The binder covers two helices and the connecting loop of its target, a V-type ATPase 116kDa subunit family protein from Micromonospora. This surface mixes hydrophobic side chains with polar and charged ones, and the 71-residue minibinder meets it mainly through two helices of its own.

Target sequence: MEEIAFPVLVGAALVEGVKFTYSQLGLFLERRRLSRQGEQPSTPEDLEIPSSIEVNGPLQLRDDVVEQHESEIQILHSLLRVSQNYENLDGREPQLRIVLGKAKSILDAVYGQEFRFGNGDDATFKVQNRLEDVHGKAVGADMGVINHGGHAEVDNQVLRVHESGEFTGARIDRVG

Starting binder: SKYVRLVIAIYDLKNGDKVVWSRTEEIPAEFQDVVFNITDEKKKKTLLFILFGIKVEDDDLKVEIKPEKLN

The two are predicted to dock like this:
């Protein structure tokens, strides 16, 4: 039995992951509301999937799966709604990762495809610096956490570091 | 602070509403309005399962979730 694991997302990938997931759970709840009112939910057109989220195959929304998970969807949607508005959103927070992981499991089941969060170019941190003369302290990139599957590219071109100067190419607290 | 402490209590409705089980947990502060404003019993049980892996399957068990008082 495969363990549900959700990556530590950072930067744009985190914001996109929370926002996309919240939006999708909201769509599922609206489809349930329309269905209970005897209306035919419209077939979803093209999904706008952020570049940090990868899916390898056709998406076919299964309303029976949405119905099976409706109680979970309601709770997850409410938690993600407050998360996306929180000033200090932290991709390492265990309870957020649990919420996102369970929501991802539901997305995978509803669409019949695996959603991979934190992939693509949005997970890449890129910095370019061009310095001629360094007289004080300079840091090319100061990064906190680069999640598993993330990439960092730091390109520093420093012509001269003087006797009183100090240049640090990159500072990283944790990788993976 | 960044976290809020809460007390989870489970009562047995068939045995004089006695507390069967209780535990203190922490949640991120941003979750507190959702957690403390749920009144529906099924939703409270679903919440416990999502956040803490706690399954309350017996319909005769009632769940209460309250903030822990700080001194």
């Amino acid at each position: 039995m495969e363990e549900i694991a959700f990556p530590v997302l950072v930067g744009a990938a985190l914001v996109e992951g929370v926002k996309f997931t919240y939006s999708q759970l909201g769509l599922f709840l609206e489809r349930r509301r329309l269905s209970r009112q005897g209306e035919q939910p419209s077939t979803p057109e093209d999904l706008e999937i952020p570049s940090s989220i990868e899916v390898n195959g056709p998406l076919q929304l299964r309303d029976d799966v949405v119905e099976q998970h409706e109680s979970e969807i309601q709770i997850l949607h409410s938690l993600l709604r407050v998360s996306q508005n929180y000033e200090n959103l932290d991709g390492r927070e265990p309870q957020l990762r649990i919420v996102l992981g369970k929501a991802k499991s539901i997305l995978d089941a509803v669409y019949g495809q695996e959603f991979r969060f934190g992939n693509g170019d949005d997970a890449t941190f890129k910095v370019q610096n061009r310095l001629e003369d360094v007289h004080g302290k300079a840091v090319g990139a100061d990064m906190g956490v680069i999640n598993h599957g993330g990439h960092a590219e730091v390109d520093n071109q420093v012509l001269r570091v003087h006797e009183s100067g100090e240049f640090t190419g990159a500072r990283i607290d944790r990788v993976g | 602070s960044k976290y809020v402490r809460l007390v989870i209590a489970i009562y047995d409705l068939k045995n004089g509403d006695k507390v069967v089980w209780s535990r203190t947990e922490e949640i991120p502060a941003e979750f507190q309005d959702v957690v403390f404003n749920i009144t529906d019993e099924k939703k409270k049980k679903t919440l416990l399962f999502i956040l803490f892996g706690i399954k309350v399957e017996d319909d005769d068990l009632k769940v209460e979730i309250k903030p822990e008082k700080l001194n």

All structures and binding outcomes here come from a model, and none has been measured.

## Ile38 to Glu

Ile38, in a binder loop, only grazes the target's Ile75. With Glu in its place, computed binding goes up, and this design becomes the baseline. Glu38 has the same marginal contact, so the contacts do not explain the gain. A charged side chain may simply suit this peripheral position.

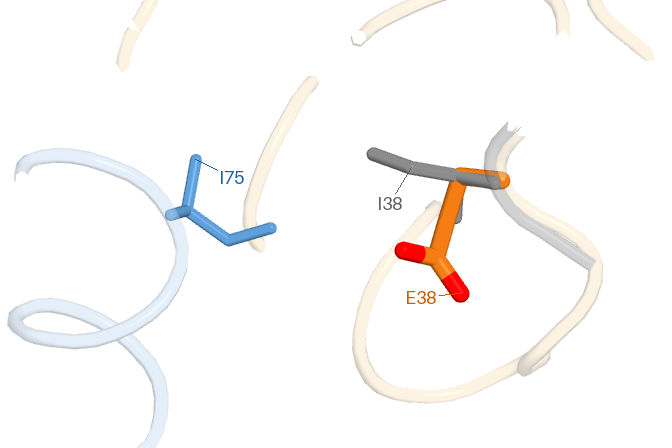
Ile38 to Glu beside target Ile75, with the old side chain gray, the new one orange and the target blue. In every panel, a dashed line is a polar contact in that particular model; only those that persist from model to model count as bonds in the text.

## Lys43 to Leu

Lys43, in the binder's second helix, hydrogen-bonds to target Gln74 and rests against Ile75. The modelled interaction gets stronger with Leu, and the change is kept. Leu43 lies against target Ser71, Gln74 and Ile75, while the binder's Thr46 picks up contact with Ser71. The broader packing probably outweighs the lost hydrogen bond.

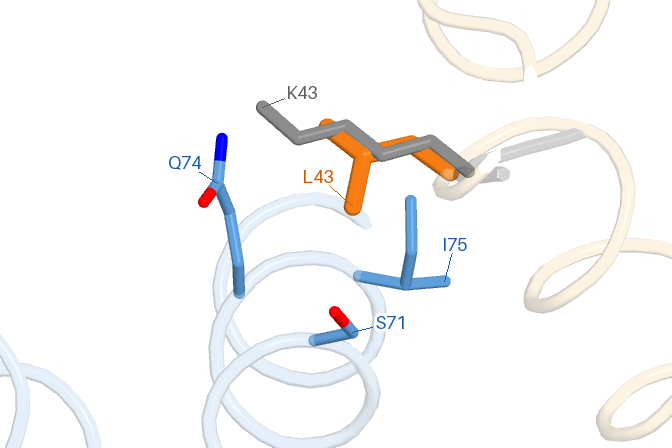
Lys43 to Leu, with target Ser71, Gln74 and Ile75.

## Lys2 to Pro

Pro replaces Lys2, a binder loop residue that forms a salt bridge with target Asp90. Computed binding holds level, so the baseline stays. Pro2 has no lasting target contact, which suggests that the salt bridge contributes little.

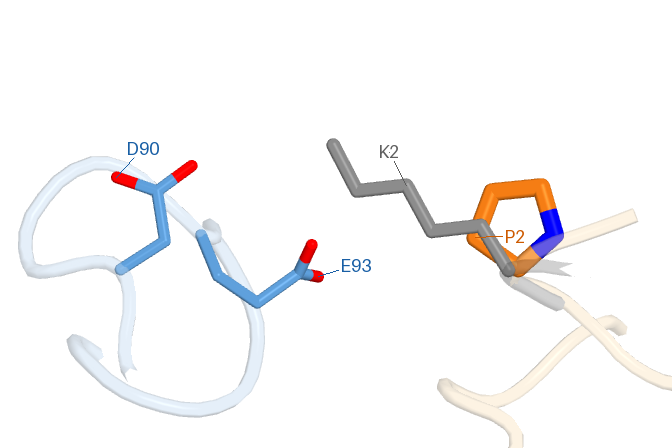
Lys2 to Pro, with target Asp90 and Glu93.

## Glu26 to Gln

On the binder's second strand, Glu26 brushes target Gln95. The Gln design is expected to bind about as well as the baseline and is not kept. Gln26 makes a backbone hydrogen bond to Gln95, but the change apparently offers little net benefit.

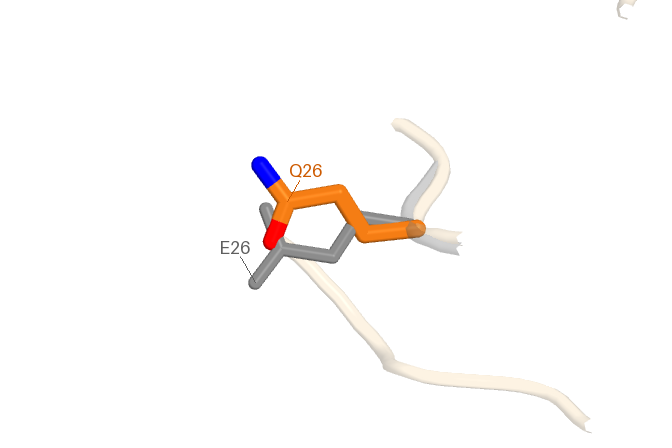
Glu26 to Gln, with no target residue near enough to draw.

## Leu47 to Met

Leu47, in the binder's second helix, sits against target Ile75. Changing it to Met leaves the modelled interaction much the same, and Leu stays. Met47 also meets Ile75, so either hydrophobic side chain seems able to fill the space.

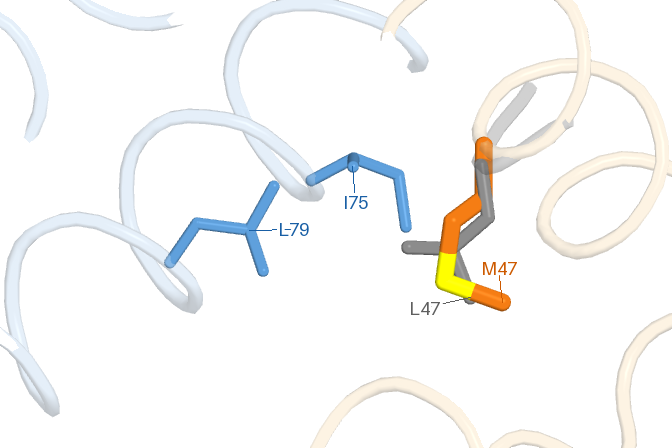
Leu47 to Met, with target Ile75 and Leu79.

## Tyr3 to His

Tyr3, on the binder's first strand, leans on target Glu93 and hydrogen-bonds to it. With His, computed binding is essentially unchanged, and the baseline keeps Tyr. His3 preserves both contacts, plausibly because it too offers a ring that can donate a hydrogen bond.

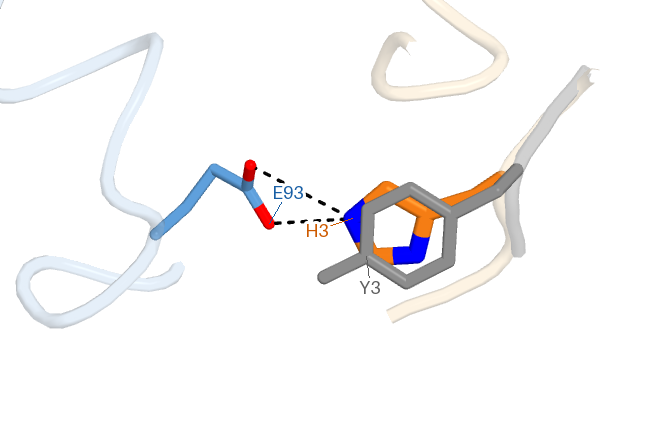
Tyr3 to His beside target Glu93.

## Phe31 to Asn

Asn replaces Phe31, which reaches from the binder's first helix to target Leu79, Val82, Gln95 and Val99. Computed binding goes down sharply, and the change is dropped. Asn31 still meets Leu79 and hydrogen-bonds to Gln95, but loses both valines. A small polar amide is probably a poor substitute for a large ring in this hydrophobic patch.

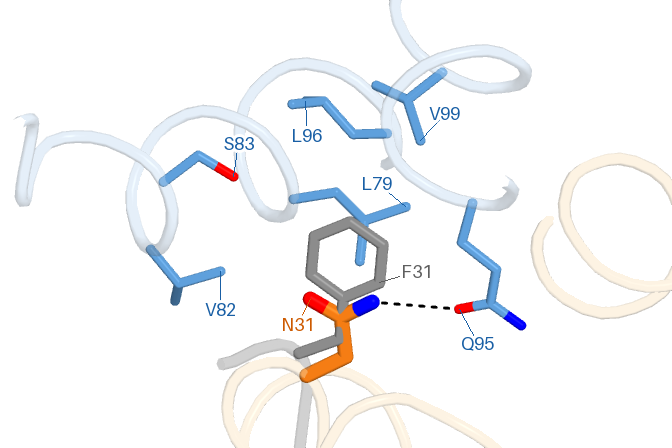
Phe31 to Asn, with target Leu79, Val82, Gln95, Val99 and their neighbours.

## Phe52 to Asn

Phe52, in the binder's second helix, has only a glancing contact with target Gln95. The Asn design is expected to be a weaker binder, so Phe remains. Asn52 makes no consistent target contact, though so small a loss hardly explains the result. The ring may help support the binder's own fold.

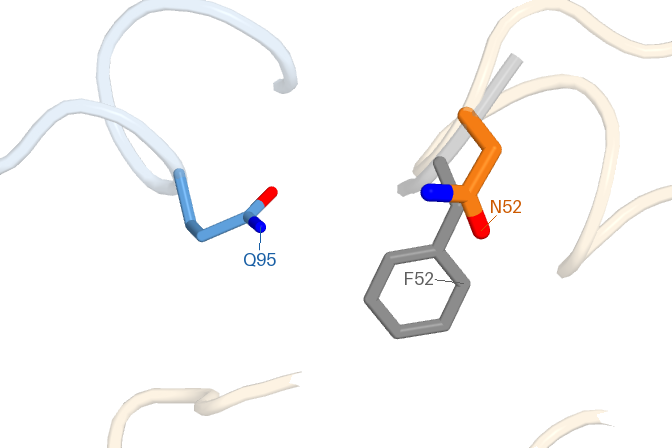
Phe52 to Asn near target Gln95.

## Leu51 to His

His takes the place of Leu51, which presses on target Leu79 from the binder's second helix. The modelled interaction gets much weaker, and the baseline stands. The binder can no longer be placed reliably, so its new contacts are unknown. A polar ring likely fits badly against this hydrophobic part of the target.

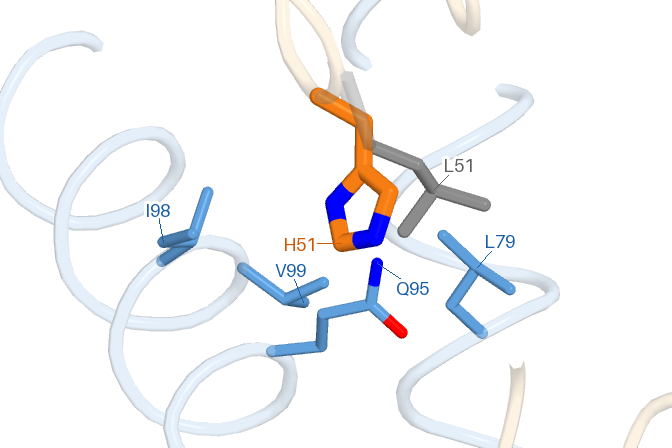
Leu51 to His laid onto the baseline pose, with target Leu79, Gln95, Ile98 and Val99.

## Ile50 to Arg

Ile50, in the same binder helix, nestles among target Glu72, Ile75, Leu76 and Lys102. With Arg, the design is expected to be a far weaker binder and is set aside. No trustworthy bound arrangement emerges. Although Glu72 offers an opposite charge, Arg may be too long and polar for the space beside Ile75 and Leu76, and Lys102 could repel it.

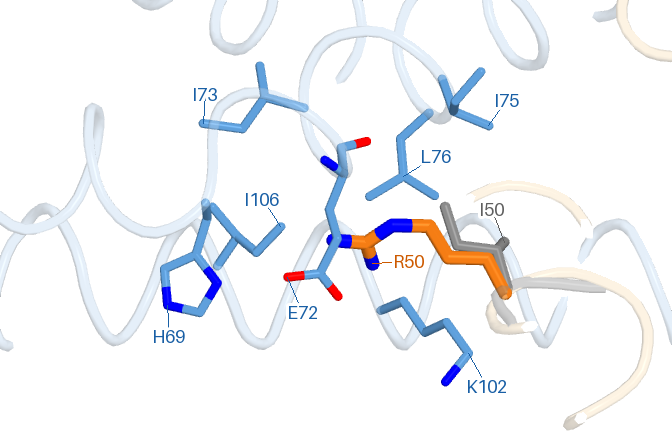
Ile50 to Arg laid onto the baseline pose, with target residues including Glu72, Ile75, Leu76 and Lys102.

## Glu30 to Asp

In the baseline, Glu30 of the binder's first helix just reaches target Val82. Shortening it to Asp makes no clear difference to computed binding, and the change is not adopted. Asp30 has the same faint contact, suggesting that neither acid does much here.

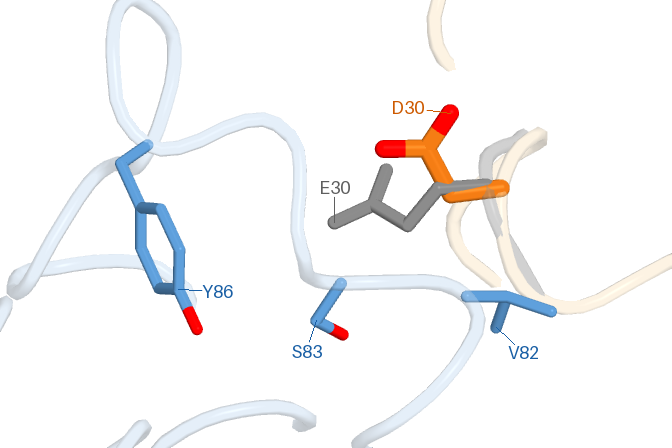
Glu30 to Asp, with target Val82, Ser83 and Tyr86.

## Pro28 to Ser

Pro28, on the binder's second strand, lies against target Glu93 and Gln95. The modelled interaction is about as strong with Ser, so Pro stays. Ser28 trades that packing for a backbone hydrogen bond to Gln95, and the two effects may roughly cancel.

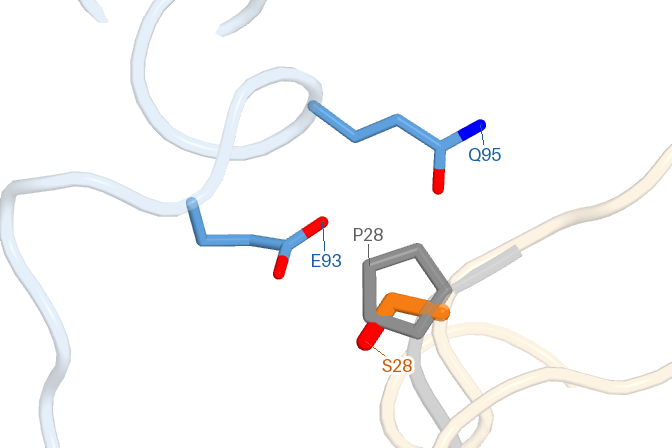
Pro28 to Ser, with target Glu93 and Gln95.

## Glu30 to Ser

Ser replaces the binder's Glu30, which skims target Val82. Computed binding stays about where it is, as does the baseline. Ser30 rests against target Tyr86, but so small a side chain probably buries too little surface to matter.

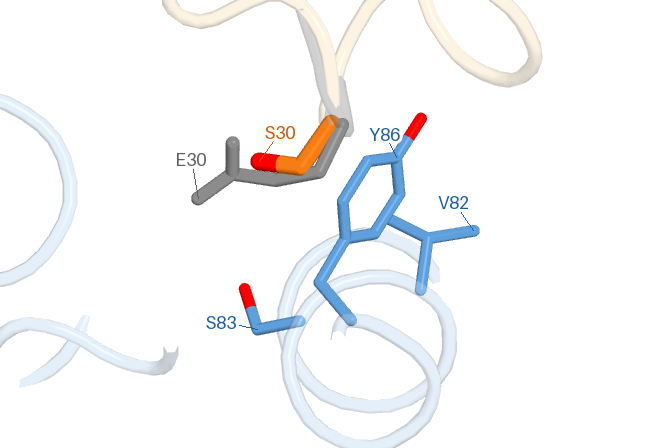
Glu30 to Ser, with target Val82, Ser83 and Tyr86.

## Glu30 to Phe

The binder's Glu30, with its light touch on target Val82, changes to Phe. This design is expected to be a stronger binder and becomes the baseline. Phe30 contacts target Ser83, Tyr86 and Leu89, where the helix gives way to the loop. Since Asp and Ser make no clear difference, the gain likely comes from the large nonpolar ring rather than from removing the charge.

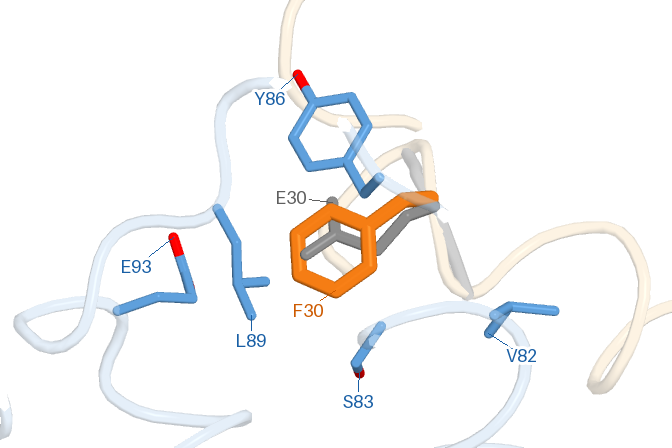
Glu30 to Phe, with target Val82, Ser83, Tyr86, Leu89 and Glu93.

## Ala9 to Glu

Ala9, on the binder's first strand, has no regular contact with the target. Glu leaves the modelled interaction about level and is not carried forward. Glu9 finds no stable partner on the target either, which probably explains the lack of effect.

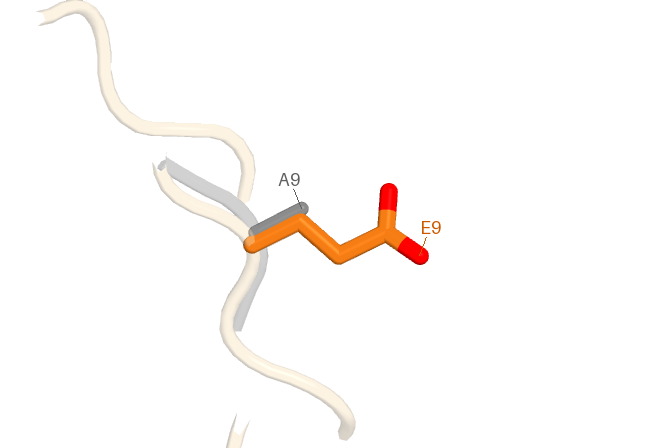
Ala9 to Glu, with no target residue close enough to show.

## Thr24 to Val

Val replaces Thr24, a residue on the binder's second strand with no persistent target contact. Computed binding hardly moves, and Thr is retained. Val24 also stays off the interface, so its added hydrophobicity presumably goes unused.

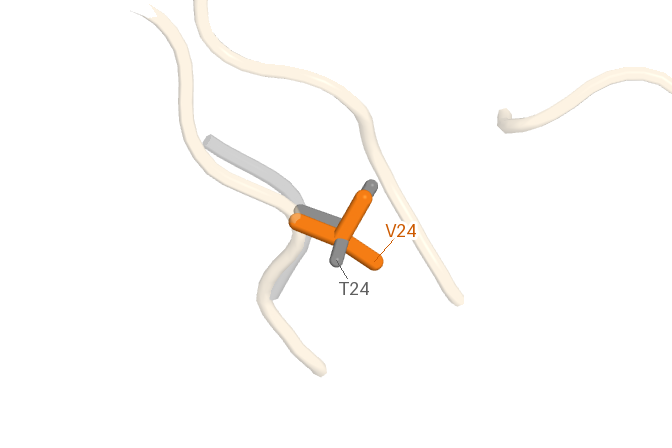
Thr24 to Val, with no target residue within drawing range.

## The resulting design

The best design carries Ile38 to Glu, Lys43 to Leu and Glu30 to Phe. It is expected to be a much stronger binder than the starting design, and its interface is predicted with confidence.

Final binder: SKYVRLVIAIYDLKNGDKVVWSRTEEIPAFFQDVVFNETDEKLKKTLLFILFGIKVEDDDLKVEIKPEKLN

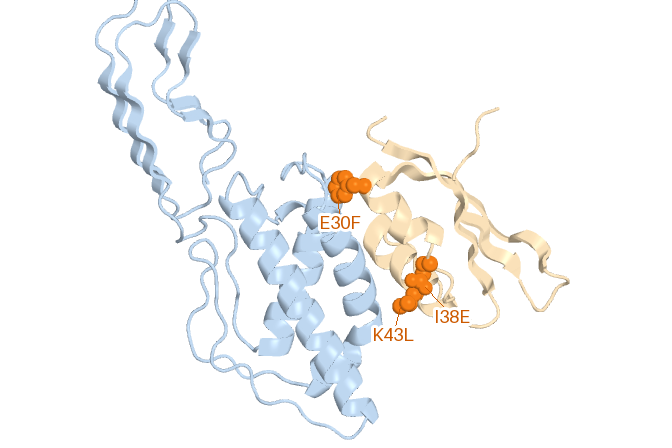
The whole final complex, with the target pale blue, the binder pale orange and the changed side chains as orange spheres.

## What this target wants from a binder

The predictions favor hydrophobic side chains across the target's two helices. The clearest anchors are the binder's Phe31, against target Leu79, Val82 and Val99; Ile50, against target Ile75 and Leu76; and Leu51, against target Leu79. Binder Val34, Thr46 and Leu47 fill out this face, with Met tolerated at 47. Computed binding improves when nonpolar packing extends to either end, with Leu43 near target Ser71 and Gln74, and Phe30 near target Tyr86 and Leu89.

The binder's edges look more forgiving: positions 2, 3, 26 and 28 accept the changes tried, and Glu is preferred to Ile at 38. The predictions argue against polar or charged replacements at binder positions 31, 50 and 51, and against exchanging Phe52 for a small polar residue, despite its slight contact with the target.